# Mutating a minibinder against a bacterial STAS/SEC14 domain protein

Our target was a bacterial STAS/SEC14 domain-containing protein.

Target sequence: MFESEYARCEYIEKDNVVFHTWKKEAHYDDYRDPVKASLELLRDHENSVFIVDARNGFEDVPEDVEWGFKWFLPELKKTGCKIWGFILPQVCQIEGEIDLWTKEIEKNFRVIRAESYEDIVKQIGVGV

Starting binder: DIERILRELMEILQRIAERRDGPDRRVIERFMRFLAILWILYRRGGSDEDMIEILEKEMERFLKEIRDPALKEEFRRLFREFEREIRRAIS

The predicted pose of the binder on its target:
Amino acid sequence: MFESEYARCEYIEKDNVVFHTWKKEAHYDDYRDPVKASLELLRDHENSVFIVDARNGFEDVPEDVEWGFKWFLPELKKTGCKIWGFILPQVCQIEGEIDLWTKEIEKNFRVIRAESYEDIVKQIGVGV
Amino acid sequence: DIERILRELMEILQRIAERRDGPDRRVIERFMRFLAILWILYRRGGSDEDMIEILEKEMERFLKEIRDPALKEEFRRLFREFEREIRRAIS
Repeated sequence: MFESEYARCEYIEKDNVVFHTWKKEAHYDDYRDPVKASLELLRDHENSVFIVDARNGFEDVPEDVEWGFKWFLPELKKTGCKIWGFILPQVCQIEGEIDLWTKEIEKNFRVIRAESYEDIVKQIGVGV
Repeated sequence: DIERILRELMEILQRIAERRDGPDRRVIERFMRFLAILWILYRRGGSDEDMIEILEKEMERFLKEIRDPALKEEFRRLFREFEREIRRAIS
């Protein structure tokens, strides 16, 4: 498990999920360190599902988005991960950015959106 | 030239934002960050139709969130012209 001021990253064995929770707006190292920690968990638990709790989500700086596209997503693919879940609030002020992330992510991953962790896990079961 | 059209829009948005305080300034600044990310995706080979669809959805959300009615109407006019220019550039 990883925890910082900005995020919590954990493996949930019963669901085979690496669960990444944003707690606070983060940029550069504060953003990238938790993302790297989640990648390490995904490497340790091959073929797990990646779920991001973005209910406290924030606008990314473009540099971190480009870093995610060029480095994180290719590395994620190598772990055998095939499913990316977003937990979003009912009214999502960053939905436009989530749509842009989704277009890049969906090139190699199934993207699921829901308002809770449990709803994402239910959808995974249907898609299997 | 889509890059030029986006750069011109960004310059206009910046000038409008600089003359505002409060919530509408933040809404404009969020839209400017969205456009920067949209451009990153477009350079990576994003589909013109997908990018326009996402852009139009975000412009609609932006218009709903702007509080000042006069500013909202100014953006409606700006976005109509901008959409025409973008569609001409990709046709």

Nothing was measured at the bench: every structure and every effect on binding was a model's prediction.

## 1. R33Y

The R33Y mutant was predicted to bind the target about as well as its parent, the starting design. On the binder's second helix, R33 had formed a salt bridge with target E59. Tyrosine gave up that charge pairing and lay against target E59, V61 and P62 instead. The new packing may have roughly paid for the lost bridge, and the mutation was not kept.

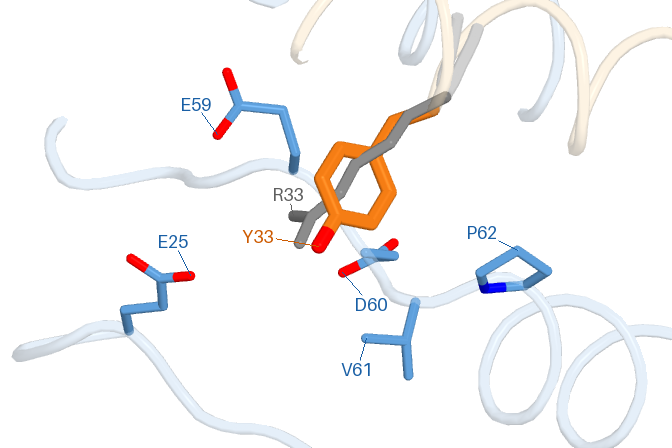
R33Y near target E25, E59, D60, V61 and P62, with the old side chain in gray, the new one in orange and target residues in blue. In every panel, a dashed line is a polar contact in that particular model; a bond that most other predictions lack is treated as absent in the text.

## 2. L38F

L38F left the binder, by prediction, about as potent as the parent. Leucine and phenylalanine at this helix 2 position both rested on target L100. Elsewhere, binder R44 gained packing against target E104, while binder R61 lost its packing against target E95. So a larger hydrophobic side chain seemed to fit without adding anything, and L38 stayed.

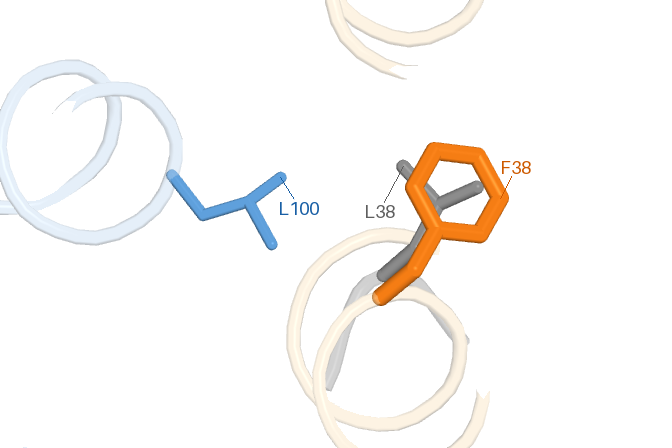
L38F beside target L100.

## 3. E58Y

There was reason to expect that E58Y would make binding much weaker. On helix 3, E58 had only grazed target G96, whereas tyrosine pressed against it. Binder R44 also gained packing with target E104 and a backbone hydrogen bond with target K107. Those added contacts did not explain the setback, a useful reminder that more contact need not mean a better design. The mutation was discarded.

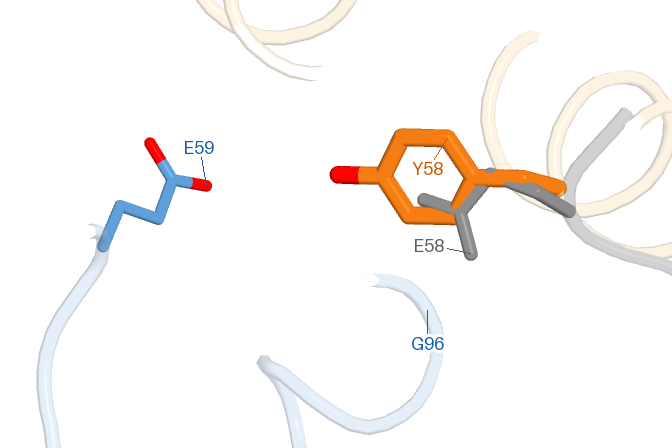
E58Y with target E59 and G96.

## 4. L38R

The L38R mutant was predicted to bind far less avidly than the parent. Leucine had sat against target L100, but the mutant could not be placed reliably, so we had no new contacts to read. Since phenylalanine had been tolerated here, the likely trouble was putting a charge against a hydrophobic surface. L38 was retained.

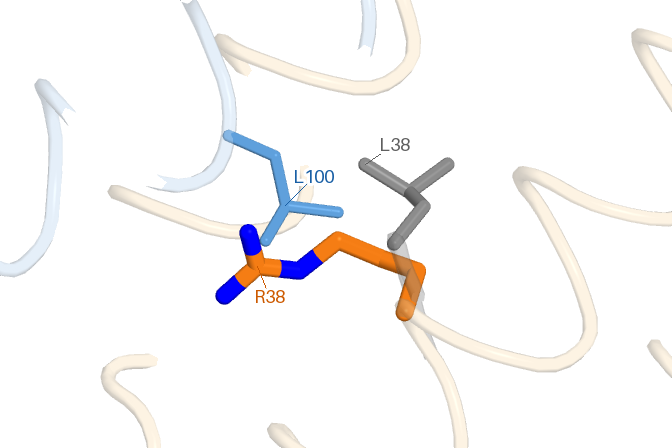
L38R beside target L100.

## 5. R33N

R33N rendered the binder more potent than the parent in the prediction. In place of arginine's salt bridge to target E59, the shorter asparagine made a hydrogen bond to the backbone of target D60. Meanwhile, binder R26 took up a salt bridge with E59.

Recall that tyrosine had offered packing here for no net gain. A small polar group able to reach the backbone may have suited this target loop better, particularly with another arginine attending to its charge. This mutant became the parent.

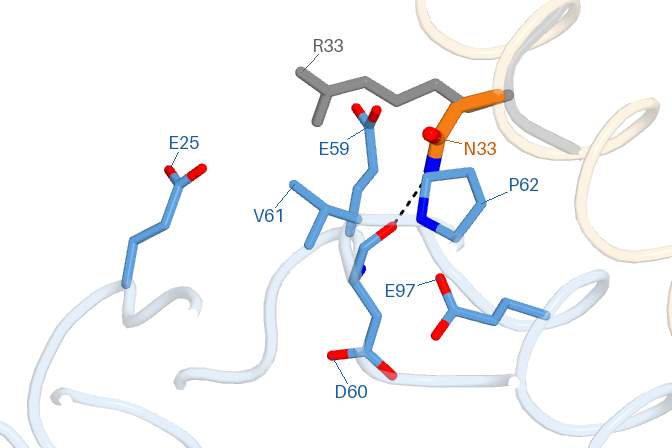
R33N among target E25, E59, D60, V61, P62 and E97.

## 6. L41V

We had grounds to expect that L41V would make binding stronger than the parent's. On helix 2, L41 had touched target F69, L100 and E104. The smaller valine kept the hydrophobic partners, F69 and L100, and no longer reached the acidic E104. Binder M51 also came to rest on target L100, while binder I40 lost touch with target E66.

Perhaps trimming the side chain let the helices settle more comfortably around target L100. The design carrying both R33N and L41V became the parent.

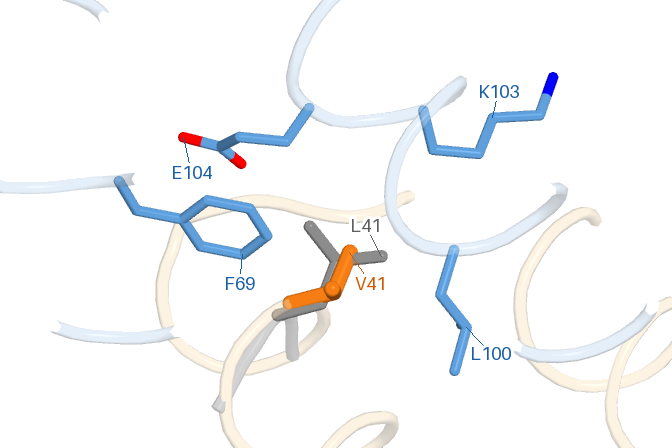
L41V with target F69, L100, K103 and E104.

## 7. S47D

The S47D mutant was expected to bind much as the parent did. This position lay in a binder loop, where neither serine nor aspartate made lasting contact with the target. The added negative charge was presumably too remote to matter, and it was not carried forward.

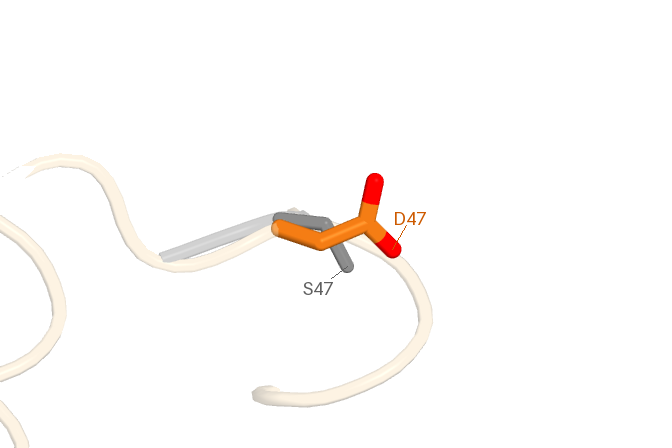
S47D, with no target residue close enough to be drawn.

## 8. A70G

A70G left the binder's predicted potency essentially unchanged. On helix 4, neither alanine nor glycine engaged the target in any steady way. Glycine generally makes a helix less stable, but no such cost showed in this comparison. The parent kept A70.

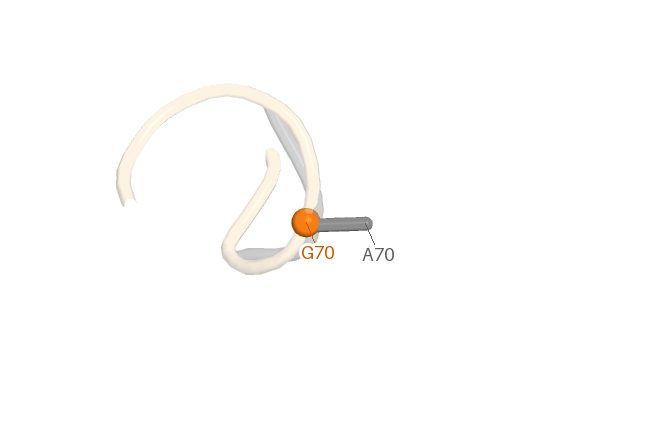
A70G, with no target residue near enough to appear.

## 9. F62I

The expectation for F62I was that binding would be neither stronger nor weaker. This helix 3 position had no persistent target partner before or after the mutation. Exchanging an aromatic ring for a branched chain preserved its hydrophobic character, which may have been all it needed. The parent stood.

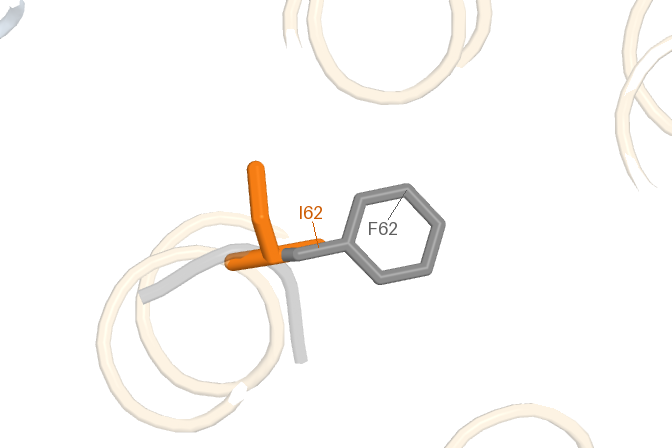
F62I, with no target residue within drawing range.

## 10. D21G

The D21G mutant was modelled as binding about as avidly as the parent. It removed a negative charge from a binder loop and allowed the backbone more freedom. Neither residue held a contact with the target, which probably accounted for the indifference. D21 remained.

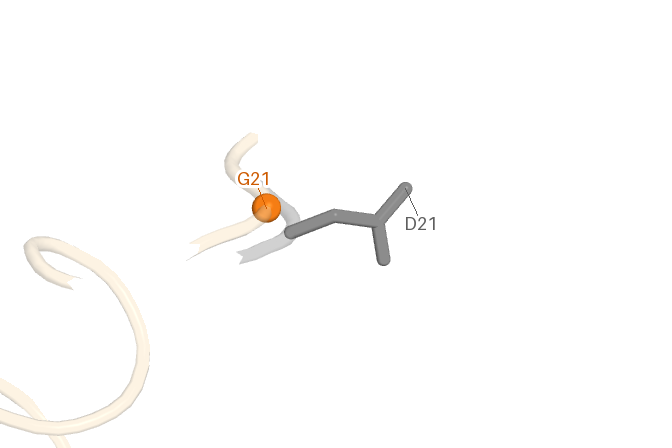
D21G, with the target too distant to be drawn.

## 11. M51L

With M51L, the binder was computed to be about as potent as the parent. On helix 3, methionine had leaned on target L100 and K103, and the shorter, branched leucine only brushed them. That packing was apparently dispensable, which should make us cautious about crediting it for the earlier gain from L41V. The mutation was not adopted.

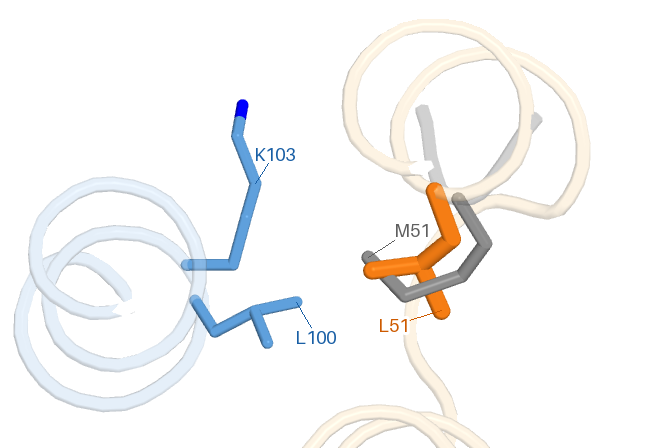
M51L beside target L100 and K103.

## 12. F34Y

There was reason to expect weaker binding from F34Y. On helix 2, both rings lay against target G96 and L100, but the surroundings shifted. Binder M51 lost its packing on target L100 and K103, and binder I54 came away from target D99, although binder I40 regained target E66.

Tyrosine added only a hydroxyl. One reading is that this polar group was hard to accommodate in a snug hydrophobic contact and disturbed the neighboring helix 3. F34 was kept.

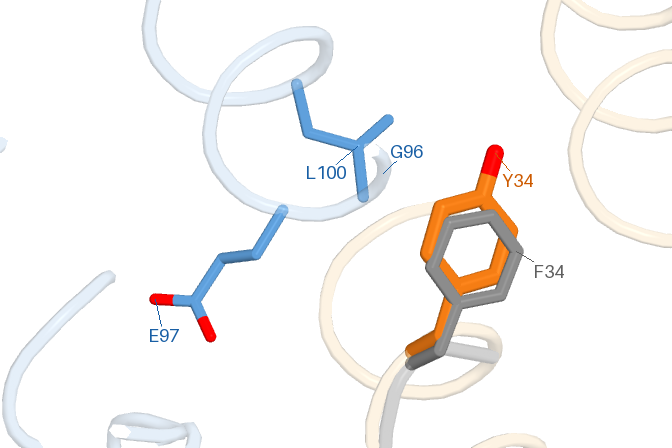
F34Y with target G96, E97 and L100.

## 13. R61K

The R61K mutant was predicted to hold the target about as well as the parent. On helix 3, arginine had paired with the charge of target E95. Lysine, though also positive, made a hydrogen bond to the backbone of target Q93 instead. One polar interaction seemed to substitute for the other, and R61 stayed.

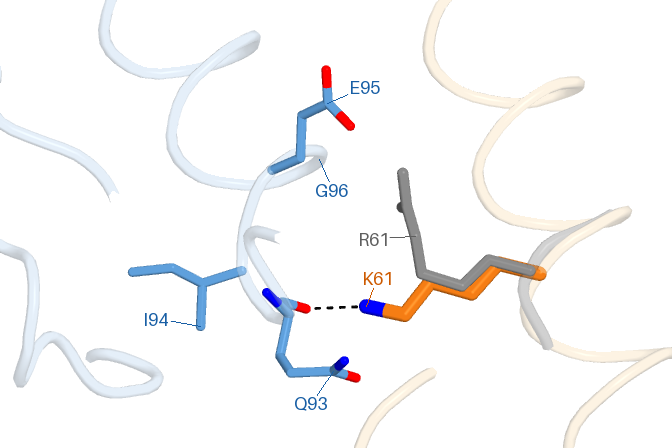
R61K near target Q93, I94, E95 and G96.

## 14. R43K

R43K made no real difference to the binder's modelled potency. On helix 2, R43 had formed a salt bridge with target E66, while lysine kept the charge but found no steady partner. Either the bridge contributed little, or a nearby positive charge was enough. The parent was unchanged.

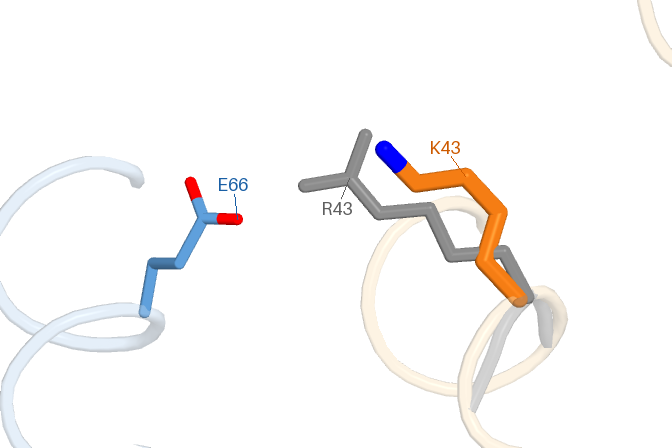
R43K beside target E66.

## 15. R43V

We could expect R43V to make binding neither stronger nor weaker. Valine lost both the bridge to target E66 and the positive charge, and made no lasting contact of its own. Taken with the lysine result, this suggested that neither mattered much, as is common where water competes for charged groups. The mutation was not taken up.

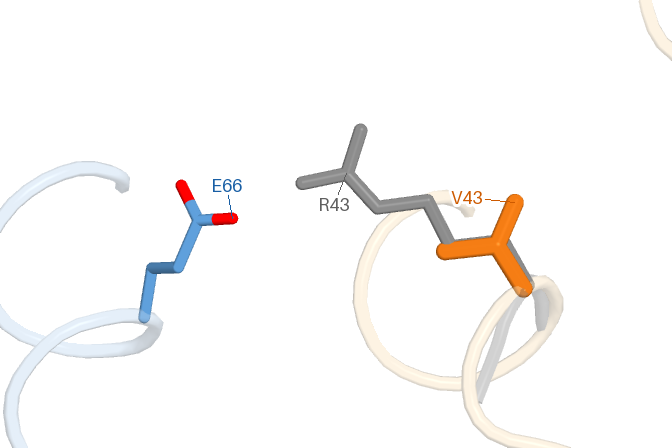
R43V beside target E66.

## 16. K57E

The K57E mutant was predicted to bind about as avidly as the parent. On helix 3, lysine had formed salt bridges with target E95 and D99. Glutamate abolished them and placed a negative charge near D99. You might have anticipated a penalty, and the contacts did not explain its absence, though solvent may have screened the repulsion. K57 was retained.

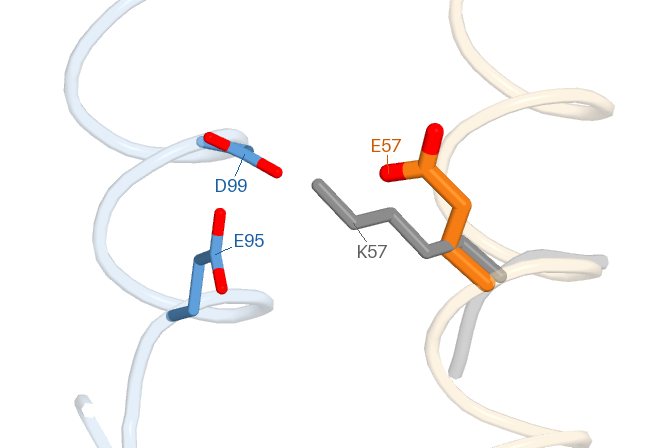
K57E with target E95 and D99.

## What this target wants from a binder

The best design carried R33N and L41V, and it was predicted to bind far better than the starting binder, with a confidently modelled interface.

Final binder: DIERILRELMEILQRIAERRDGPDRRVIERFMNFLAILWIVYRRGGSDEDMIEILEKEMERFLKEIRDPALKEEFRRLFREFEREIRRAIS

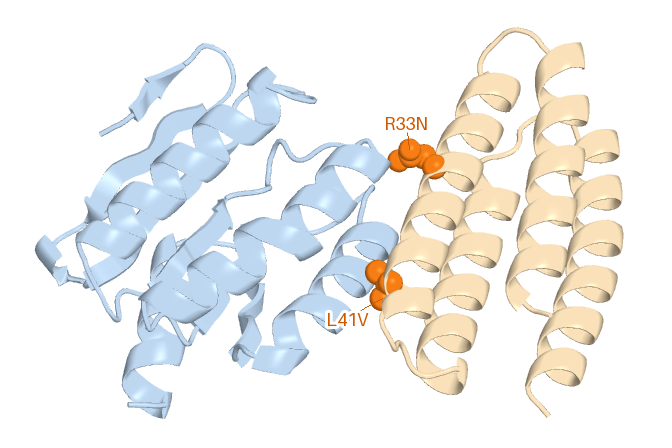
The whole final complex, with the target in pale blue, the binder in pale orange and the side chains changed by R33N and L41V as orange spheres.

So what did the predictions favor? At the center was a hydrophobic face on binder helices 2 and 3. Binder F34, I37, L38, V41, M51 and I54 gathered around target L100, while binder A36, I37, I40 and V41 covered the patch formed by target P62, V65 and F69. On that face, the predictions preferred phenylalanine to tyrosine at 34 and valine to leucine at 41. They accepted leucine or phenylalanine at 38, and methionine or leucine at 51. At binder position 33, they favored asparagine, which reached the backbone of target D60, over arginine or tyrosine.

The surrounding salt bridges looked more negotiable. Those from binder positions 43, 57 and 61 could each be given up with little predicted effect, though they were never removed together. Binder R30, R44 and D50 also paired with target charges, but like A36, I37, I40 and I54, they were never varied.

The things to avoid in the binder, on these predictions, were arginine at 38 and tyrosine at 58 above all, followed by a hydroxyl on the ring at 34. What they favored was a nonpolar, uncrowded fit around target L100, together with a short polar side chain meeting the backbone of the target's D60 loop.